Tuning a nanobody against holo-[acyl-carrier-protein] synthase

A glutamate projects from a helix of holo-[acyl-carrier-protein] synthase from Micrococcales, placing a negative charge beside a largely hydrophobic patch. This is the site addressed by the nanobody examined here. The structures are models, so read every effect on binding as a prediction and not a measurement.

Target sequence: MIRGIGIDVVNIERFAETIRRTPALVGRLFTAKESEGLTARSLAARFAAKEALAKALGAPGGLAWHDAVIEGGRGEPPVIRLTGTCADRAAQLGATRWHVSLTHDEPVAQAVVILEG

Starting nanobody: QVQLVESGGGSVQAGGSLRLSCAASGNTVSNYNMGWFRQAPGKEREGVAALLTSGGGTYYADSVKGRFTVSLDNAKNTVYLQMNSLKPEDTALYYCAAARGSGWLGLFEPPFYDYWGQGTQVTVSA

In silico complex, binder last:
Amino acid sequence: MIRGIGIDVVNIERFAETIRRTPALVGRLFTAKESEGLTARSLAARFAAKEALAKALGAPGGLAWHDAVIEGGRGEPPVIRLTGTCADRAAQLGATRWHVSLTHDEPVAQAVVILEG
Amino acid sequence: QVQLVESGGGSVQAGGSLRLSCAASGNTVSNYNMGWFRQAPGKEREGVAALLTSGGGTYYADSVKGRFTVSLDNAKNTVYLQMNSLKPEDTALYYCAAARGSGWLGLFEPPFYDYWGQGTQVTVSA
Repeated sequence: MIRGIGIDVVNIERFAETIRRTPALVGRLFTAKESEGLTARSLAARFAAKEALAKALGAPGGLAWHDAVIEGGRGEPPVIRLTGTCADRAAQLGATRWHVSLTHDEPVAQAVVILEG
Repeated sequence: QVQLVESGGGSVQAGGSLRLSCAASGNTVSNYNMGWFRQAPGKEREGVAALLTSGGGTYYADSVKGRFTVSLDNAKNTVYLQMNSLKPEDTALYYCAAARGSGWLGLFEPPFYDYWGQGTQVTVSA
């Protein structure tokens, strides 16, 4: 059963300019491991994934950025690892599995997240 | 482009209420995600409440959840922040801000907001 679905679209250039102006934002949005070696375009797609996940979780307050970690995507399908606030919310919704898909085509990056359980 | 002017700040005793207004001109507020931020002396600006026009939701920082309510009056092109059960730690300069885009997680991150008001002071005495 689908427990939640979320989609998000991020303008790549606007996102890149934002993190250029405020470099500390990268560490607030992503763990060091998550962001290591990624381009602004790849980070924009992963930001879209975190946004889509939050929407799929019903957009509650109190979700922490680092509790939803995007892994893979360099020749492998991306996955989301949930911990803490995000895992707790997923459990409240009865979600036991989740799926993410990322894409980008200038000027945008997109992500969709589906929760099932 | 939108211009934002906050009003409704003032001094109040702990446990009291205030309603802040954010009047917009130059564009309709419904075309933006709208956020309320606050900055206490010596502290960084922090997100308090937000209204997401895409998908139609309101969102709150944990410290104000259940006490503050954000709302929109399209006819007056104005966003409100109703603040109830005020505490001394709510004392701050309160800003209204507007962001283009549909994202949720950026609602409490100041760098994602494009337009800012000049702020209105809220002081809560013990």

Numbering runs sequentially along each chain, without an antibody scheme. The glutamate is the target's E51, and it accepts hydrogen bonds from the backbone of binder residues W104, L105 and G106 in CDR3. Further along that loop, P111 and F112 cover the hydrophobic patch around target L25, while E109 and D114 form salt bridges with target R28 and R14, respectively. Each variant is built on the best design so far and compared with it, and all substitutions are in the binder.

The first variant, G57I, changes a CDR2 glycine that has no lasting contact with the target. Computed binding goes down. The isoleucine finds no partner either, so contacts do not explain the loss, though a branched residue may restrict a loop that needs glycine's flexibility.

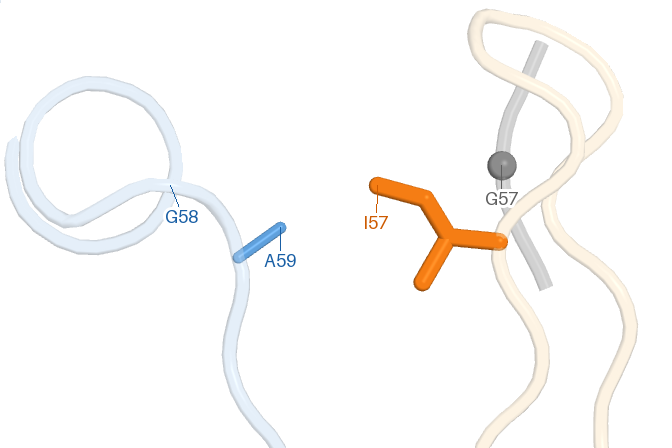
G57I near target G58 and A59, with the old side chain in gray, the new one in orange and target residues in blue. These views use one predicted model apiece and draw its polar contacts as dashes; a bond that most other predictions lack is treated as absent in the text.

G103Y+L105P alters two CDR3 positions. G103 only grazes target D8 and E51, whereas L105 lies against K50, E51, A54 and W65. The pair ranks about the same, and the starting design stays. Y103 rests on target R14 and hydrogen bonds to it, while P105, which has no backbone NH to donate, merely brushes E51. The gain may offset the loss.

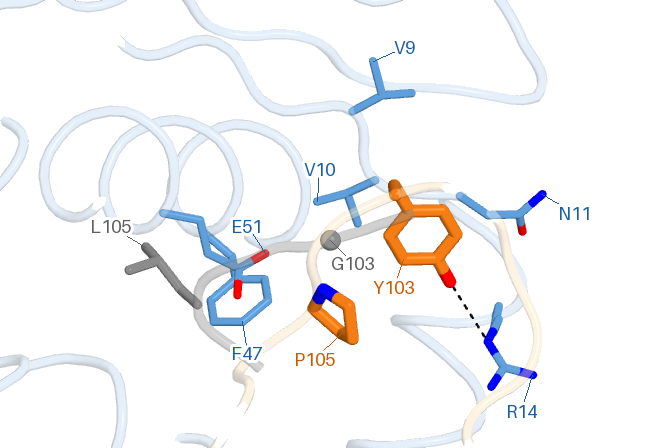
G103Y+L105P with the old binder overlaid on the new pose, near target R14, F47 and E51.

P110E replaces a CDR3 proline that does not engage the target. This variant is expected to be a weaker binder. The glutamate makes no persistent contact, so the cause may be internal: proline's ring could help hold neighboring E109 and P111 in position.

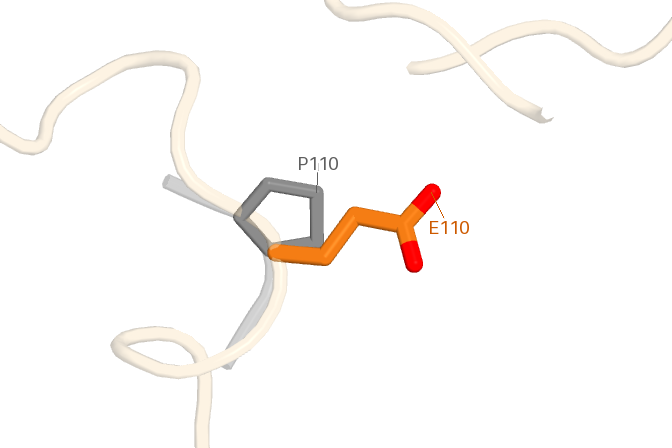
P110E, with no target residue close enough to draw.

L52G+L105I combines a change at a noncontacting CDR2 leucine with another at L105, beside target K50, E51, A54 and W65. Computed binding is essentially unchanged, and neither substitution is kept. G52 stays clear of the target, and I105 only skims E51. Binder W104 now leans on E51 but loses its hydrogen bond to it and its contact with A59. These contacts leave the even result unexplained.

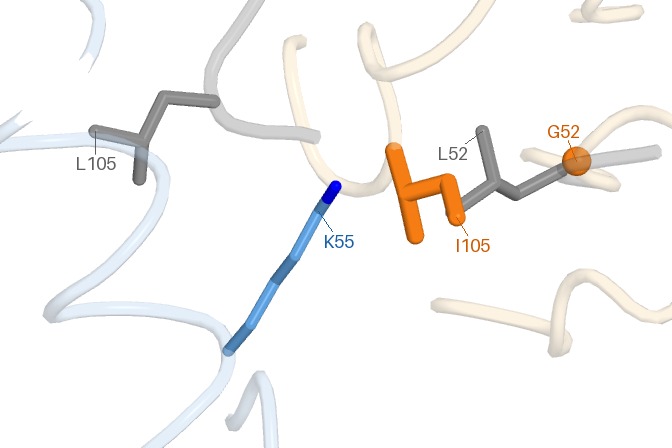
L52G+L105I with the old binder overlaid on the new pose, near target K55.

F112M changes the phenylalanine that nestles among target F15, T18, L25, L29 and F47 and hydrogen bonds through its backbone to R14. The variant comes out behind in the prediction. Methionine keeps that bond and still reaches L25, L29 and F47, but lets go of F15 and T18, and binder P111 slips off L25. A flexible chain may settle less firmly into this patch.

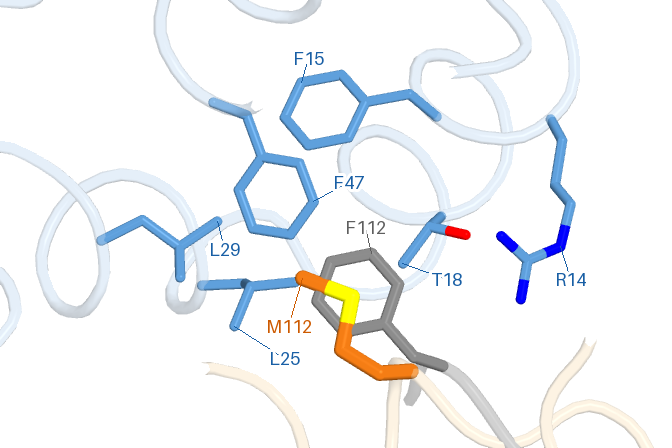
F112M among target R14, F15, T18, L25, L29 and F47.

F108M+F112L replaces the same phenylalanine on the hydrophobic patch, together with F108, which has no regular target contact. Computed binding goes up, and this becomes the best design so far. M108 remains off the interface, and L112 touches just L25 and F47. Binder Y59 gains a hydrogen bond to the backbone of target G62, and binder R100 settles against R14. Compact leucine may let the loop seat differently, but neither substitution can be credited alone.

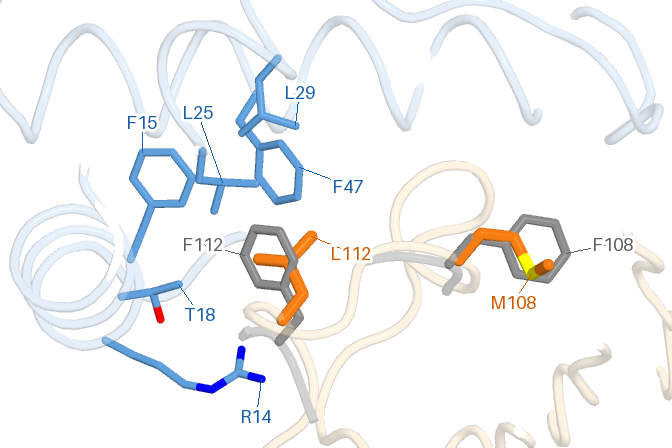
F108M+F112L, with target R14, F15, T18, L25, L29 and F47.

R100K changes the CDR3 arginine that now lies along target R14 and bonds to it through the backbone, bringing like charges close together. The prediction hardly moves, so arginine stays. Lysine preserves the bond and the packing without the close approach of charges, suggesting that the repulsion costs little.

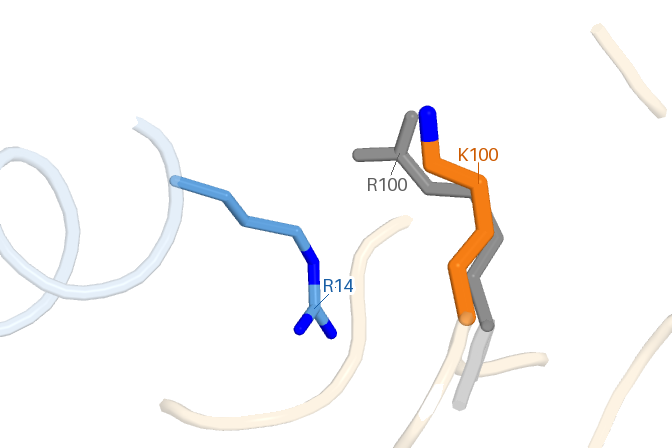
R100K beside target R14.

G106S adds a side chain to a glycine whose backbone hydrogen bonds to target E51. The substitution is computed to be favorable and is carried forward. Serine retains the backbone bond and also offers its hydroxyl to E51. A small donor probably suits this spot because it helps satisfy a carboxylate that the loop partly shields from water.

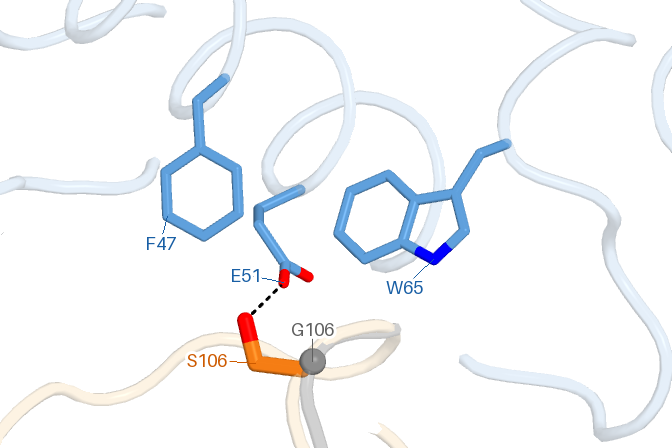
G106S with target F47, E51 and W65.

A99V enlarges an alanine at the start of CDR3 that makes only glancing contact with target R14. The variant ranks worse. Valine's contact with R14 is just as faint, so the interface offers no explanation, although extra bulk could disturb the base of the loop.

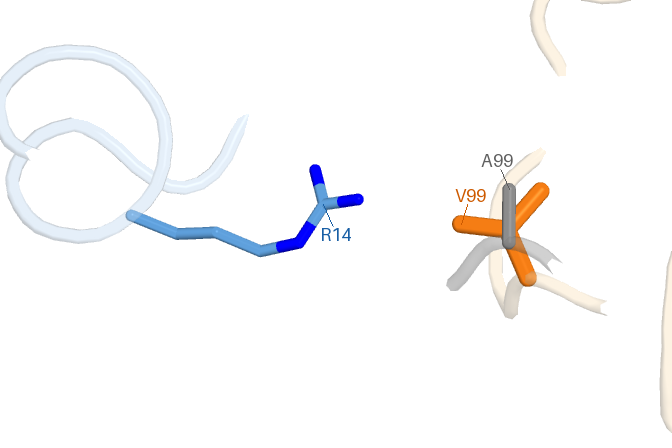
A99V near target R14.

G103S+S106P changes a glycine at the fringe of target D8, E51 and K55, along with the serine bonded to E51. Computed binding falls sharply. P106 has neither a backbone NH nor a hydroxyl and loses touch with the target, while S103 only brushes R14 and E51. Binder S102 also loses a backbone bond to K55, and W104 leaves P60. Removing the donors to E51 is a likely cause, though S103 may contribute.

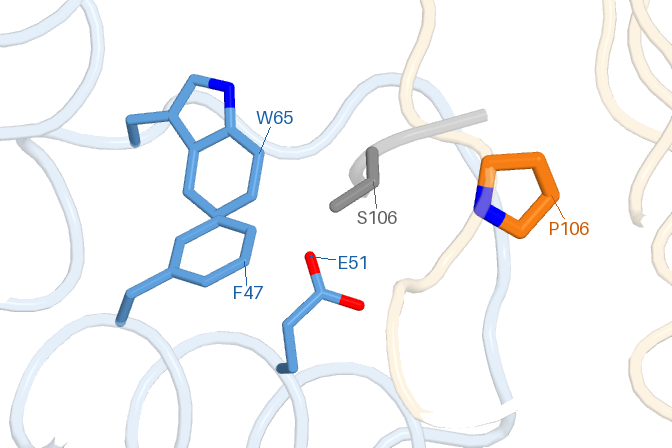
The S106P substitution with target F47, E51 and W65.

W104V shrinks a tryptophan that covers target A54, A59 and P60 and hydrogen bonds to E51 and the P60 backbone. The variant is expected to be a stronger binder and becomes the best design so far. Valine gives up P60 but keeps A54, A59 and the backbone bond to E51. Binder Y59 shifts its hydrogen bond from target G62 to A59, and L112 reaches W65. A small hydrophobic group seems sufficient against these alanines and may let the loop fit more closely.

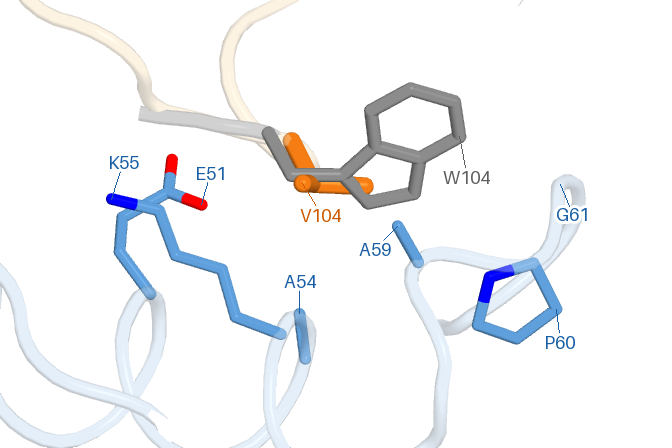
W104V with target E51, A54, K55, A59, P60 and G61.

S106V replaces the serine that engages target E51 through both backbone and hydroxyl. It comes out far behind in the prediction. Valine keeps the backbone bond and touches F47, but its side chain cannot donate to E51, and binder L112 loses W65. Glycine also lacks a hydroxyl, so branched, nonpolar bulk beside the carboxylate is probably part of the cost.

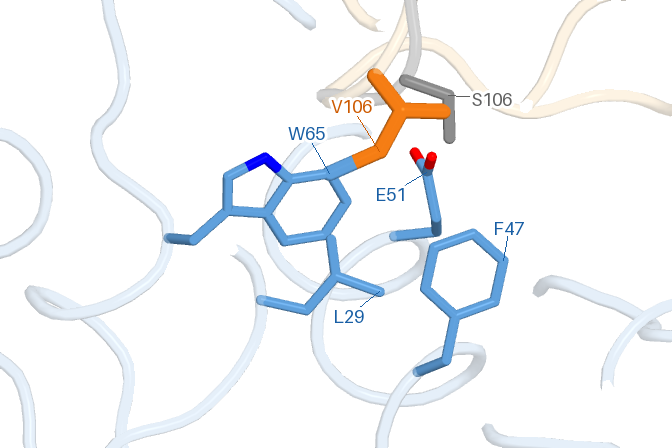
S106V with target L29, F47, E51 and W65.

L112N puts a polar residue of similar size in place of the leucine contacting target L25, F47 and W65. Computed binding drops steeply. Asparagine abandons that packing and makes only a backbone bond to R14, while binder R100 loses its own bond to R14. An amide is presumably a poor cover for this hydrophobic surface.

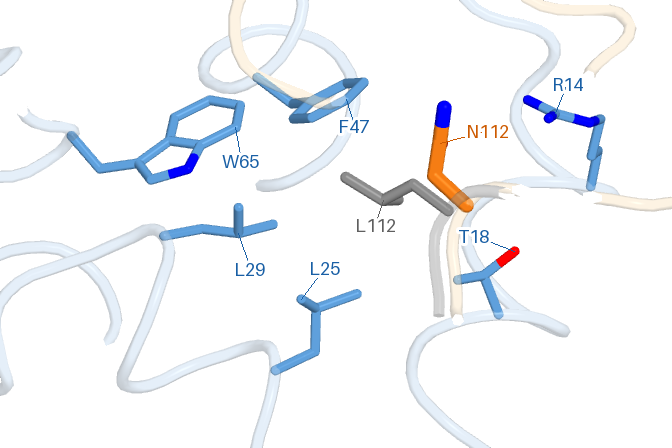
L112N with target R14, T18, L25, L29, F47 and W65.

G103A adds a methyl group to the glycine that skirts target D8 and E51. The change is computed to be unfavorable. Alanine presses against E51, and binder L112 loses contact with W65. The methyl may nudge the loop out of place. Tyrosine was tolerated here, but in an earlier loop that also carried L105P and met the target differently.

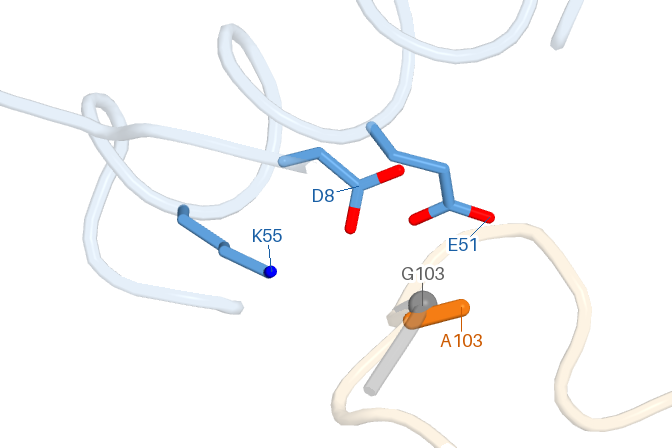
G103A with target D8, E51 and K55.

P111I replaces the proline resting on target T22 and L25. This variant ranks worse. Isoleucine touches the same residues, yet binder R100 loses its backbone bond to R14 and E109 no longer lies against W65. Proline therefore seems to contribute loop shape as well as hydrophobic surface.

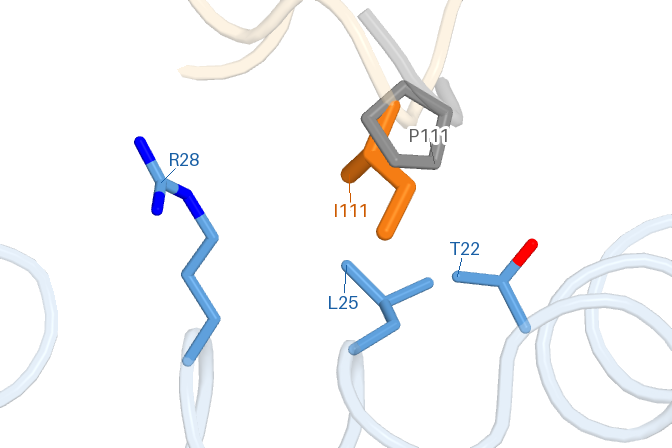
P111I with target T22, L25 and R28.

A99Q+L105Y changes the alanine at the edge of target R14 and the leucine contacting K50, E51, A54, L63 and W65. Computed binding goes down. Tyrosine keeps the leucine's contacts and adds target A64, including a hydrogen bond to its backbone, but binder L112 loses W65. Q99 still only grazes R14. Since A99V also ranked worse, enlargement at position 99 could be responsible, and the tyrosine's own effect is unresolved.

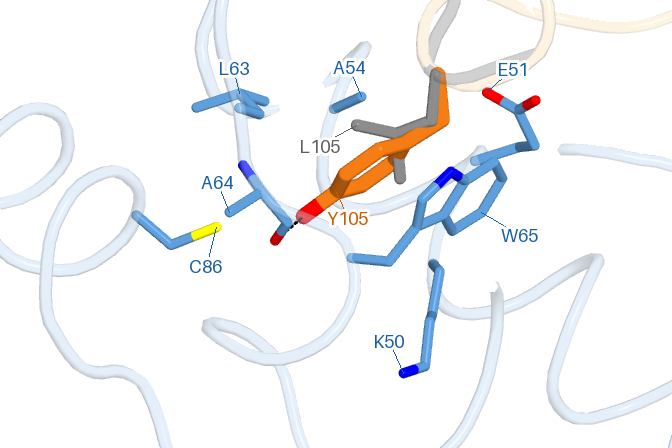
The L105Y substitution with target K50, E51, A54, L63, A64 and W65.

V104W+L105I changes the valine on target A54 and A59 and the adjacent leucine, which spans K50, E51, A54, L63 and W65. The result is expected to be a much weaker binder. Tryptophan adds contact with L63, but I105 only skims E51 and W65, and binder S106 loses its hydrogen bonds to E51. Restoring tryptophan undoes an earlier gain. Isoleucine, tolerated alongside L52G before serine arrived at 106, may now pull that serine out of position.

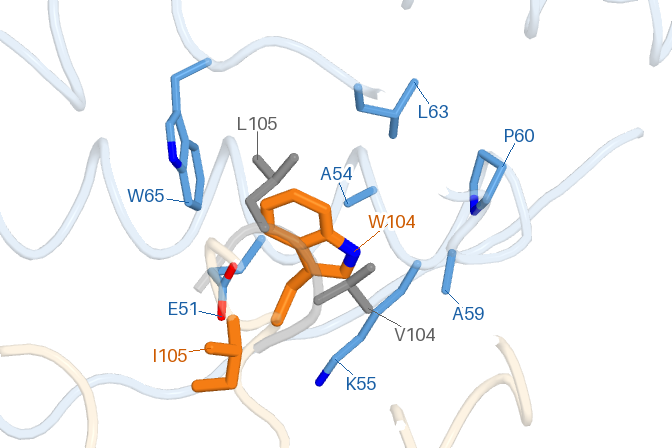
V104W+L105I with target E51, A54, K55, A59, P60, L63 and W65.

The best design overall carries W104V+G106S+F108M+F112L. It ranks far better than the starting nanobody, and its interface is predicted with confidence.

Final nanobody: QVQLVESGGGSVQAGGSLRLSCAASGNTVSNYNMGWFRQAPGKEREGVAALLTSGGGTYYADSVKGRFTVSLDNAKNTVYLQMNSLKPEDTALYYCAAARGSGVLSLMEPPLYDYWGQGTQVTVSA

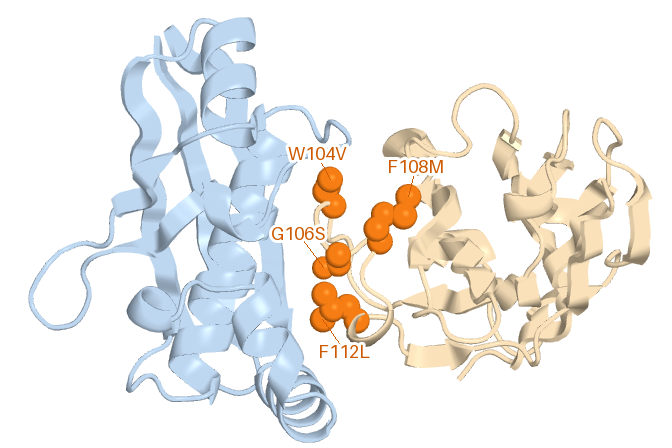
The final complex, with the target in pale blue, the binder in pale orange and the side chains that differ from the start as orange spheres.

For this target, the predictions favor a CDR3 that surrounds E51 with hydrogen bond donors: the backbone of binder positions 104 to 106, plus a serine hydroxyl at 106. Position 104 does better with valine than tryptophan against target A54 and A59. Leucine at 105 fills the space by L63 and W65, although early variants tolerated its replacement. Position 112 needs a hydrophobic side chain on target L25, F47 and W65, with leucine, introduced alongside M108, in the best combination.

Around this core, the modeled interface pairs binder E109 and D114 with target R28 and R14, sets binder Y59 against target A59 to G61, and links binder S102 to K55. Those binder positions were never varied, so their preferences are untested. Arginine and lysine serve about equally at 100.

The predictions argue against valine or proline at 106, asparagine or methionine at 112, and enlarging A99. They also favor keeping the binder's G57, G103, P110 and P111, which probably shape its loops. Extra contacts alone do not reliably raise computed binding, so judge each side chain also by how it leaves the rest of CDR3 seated.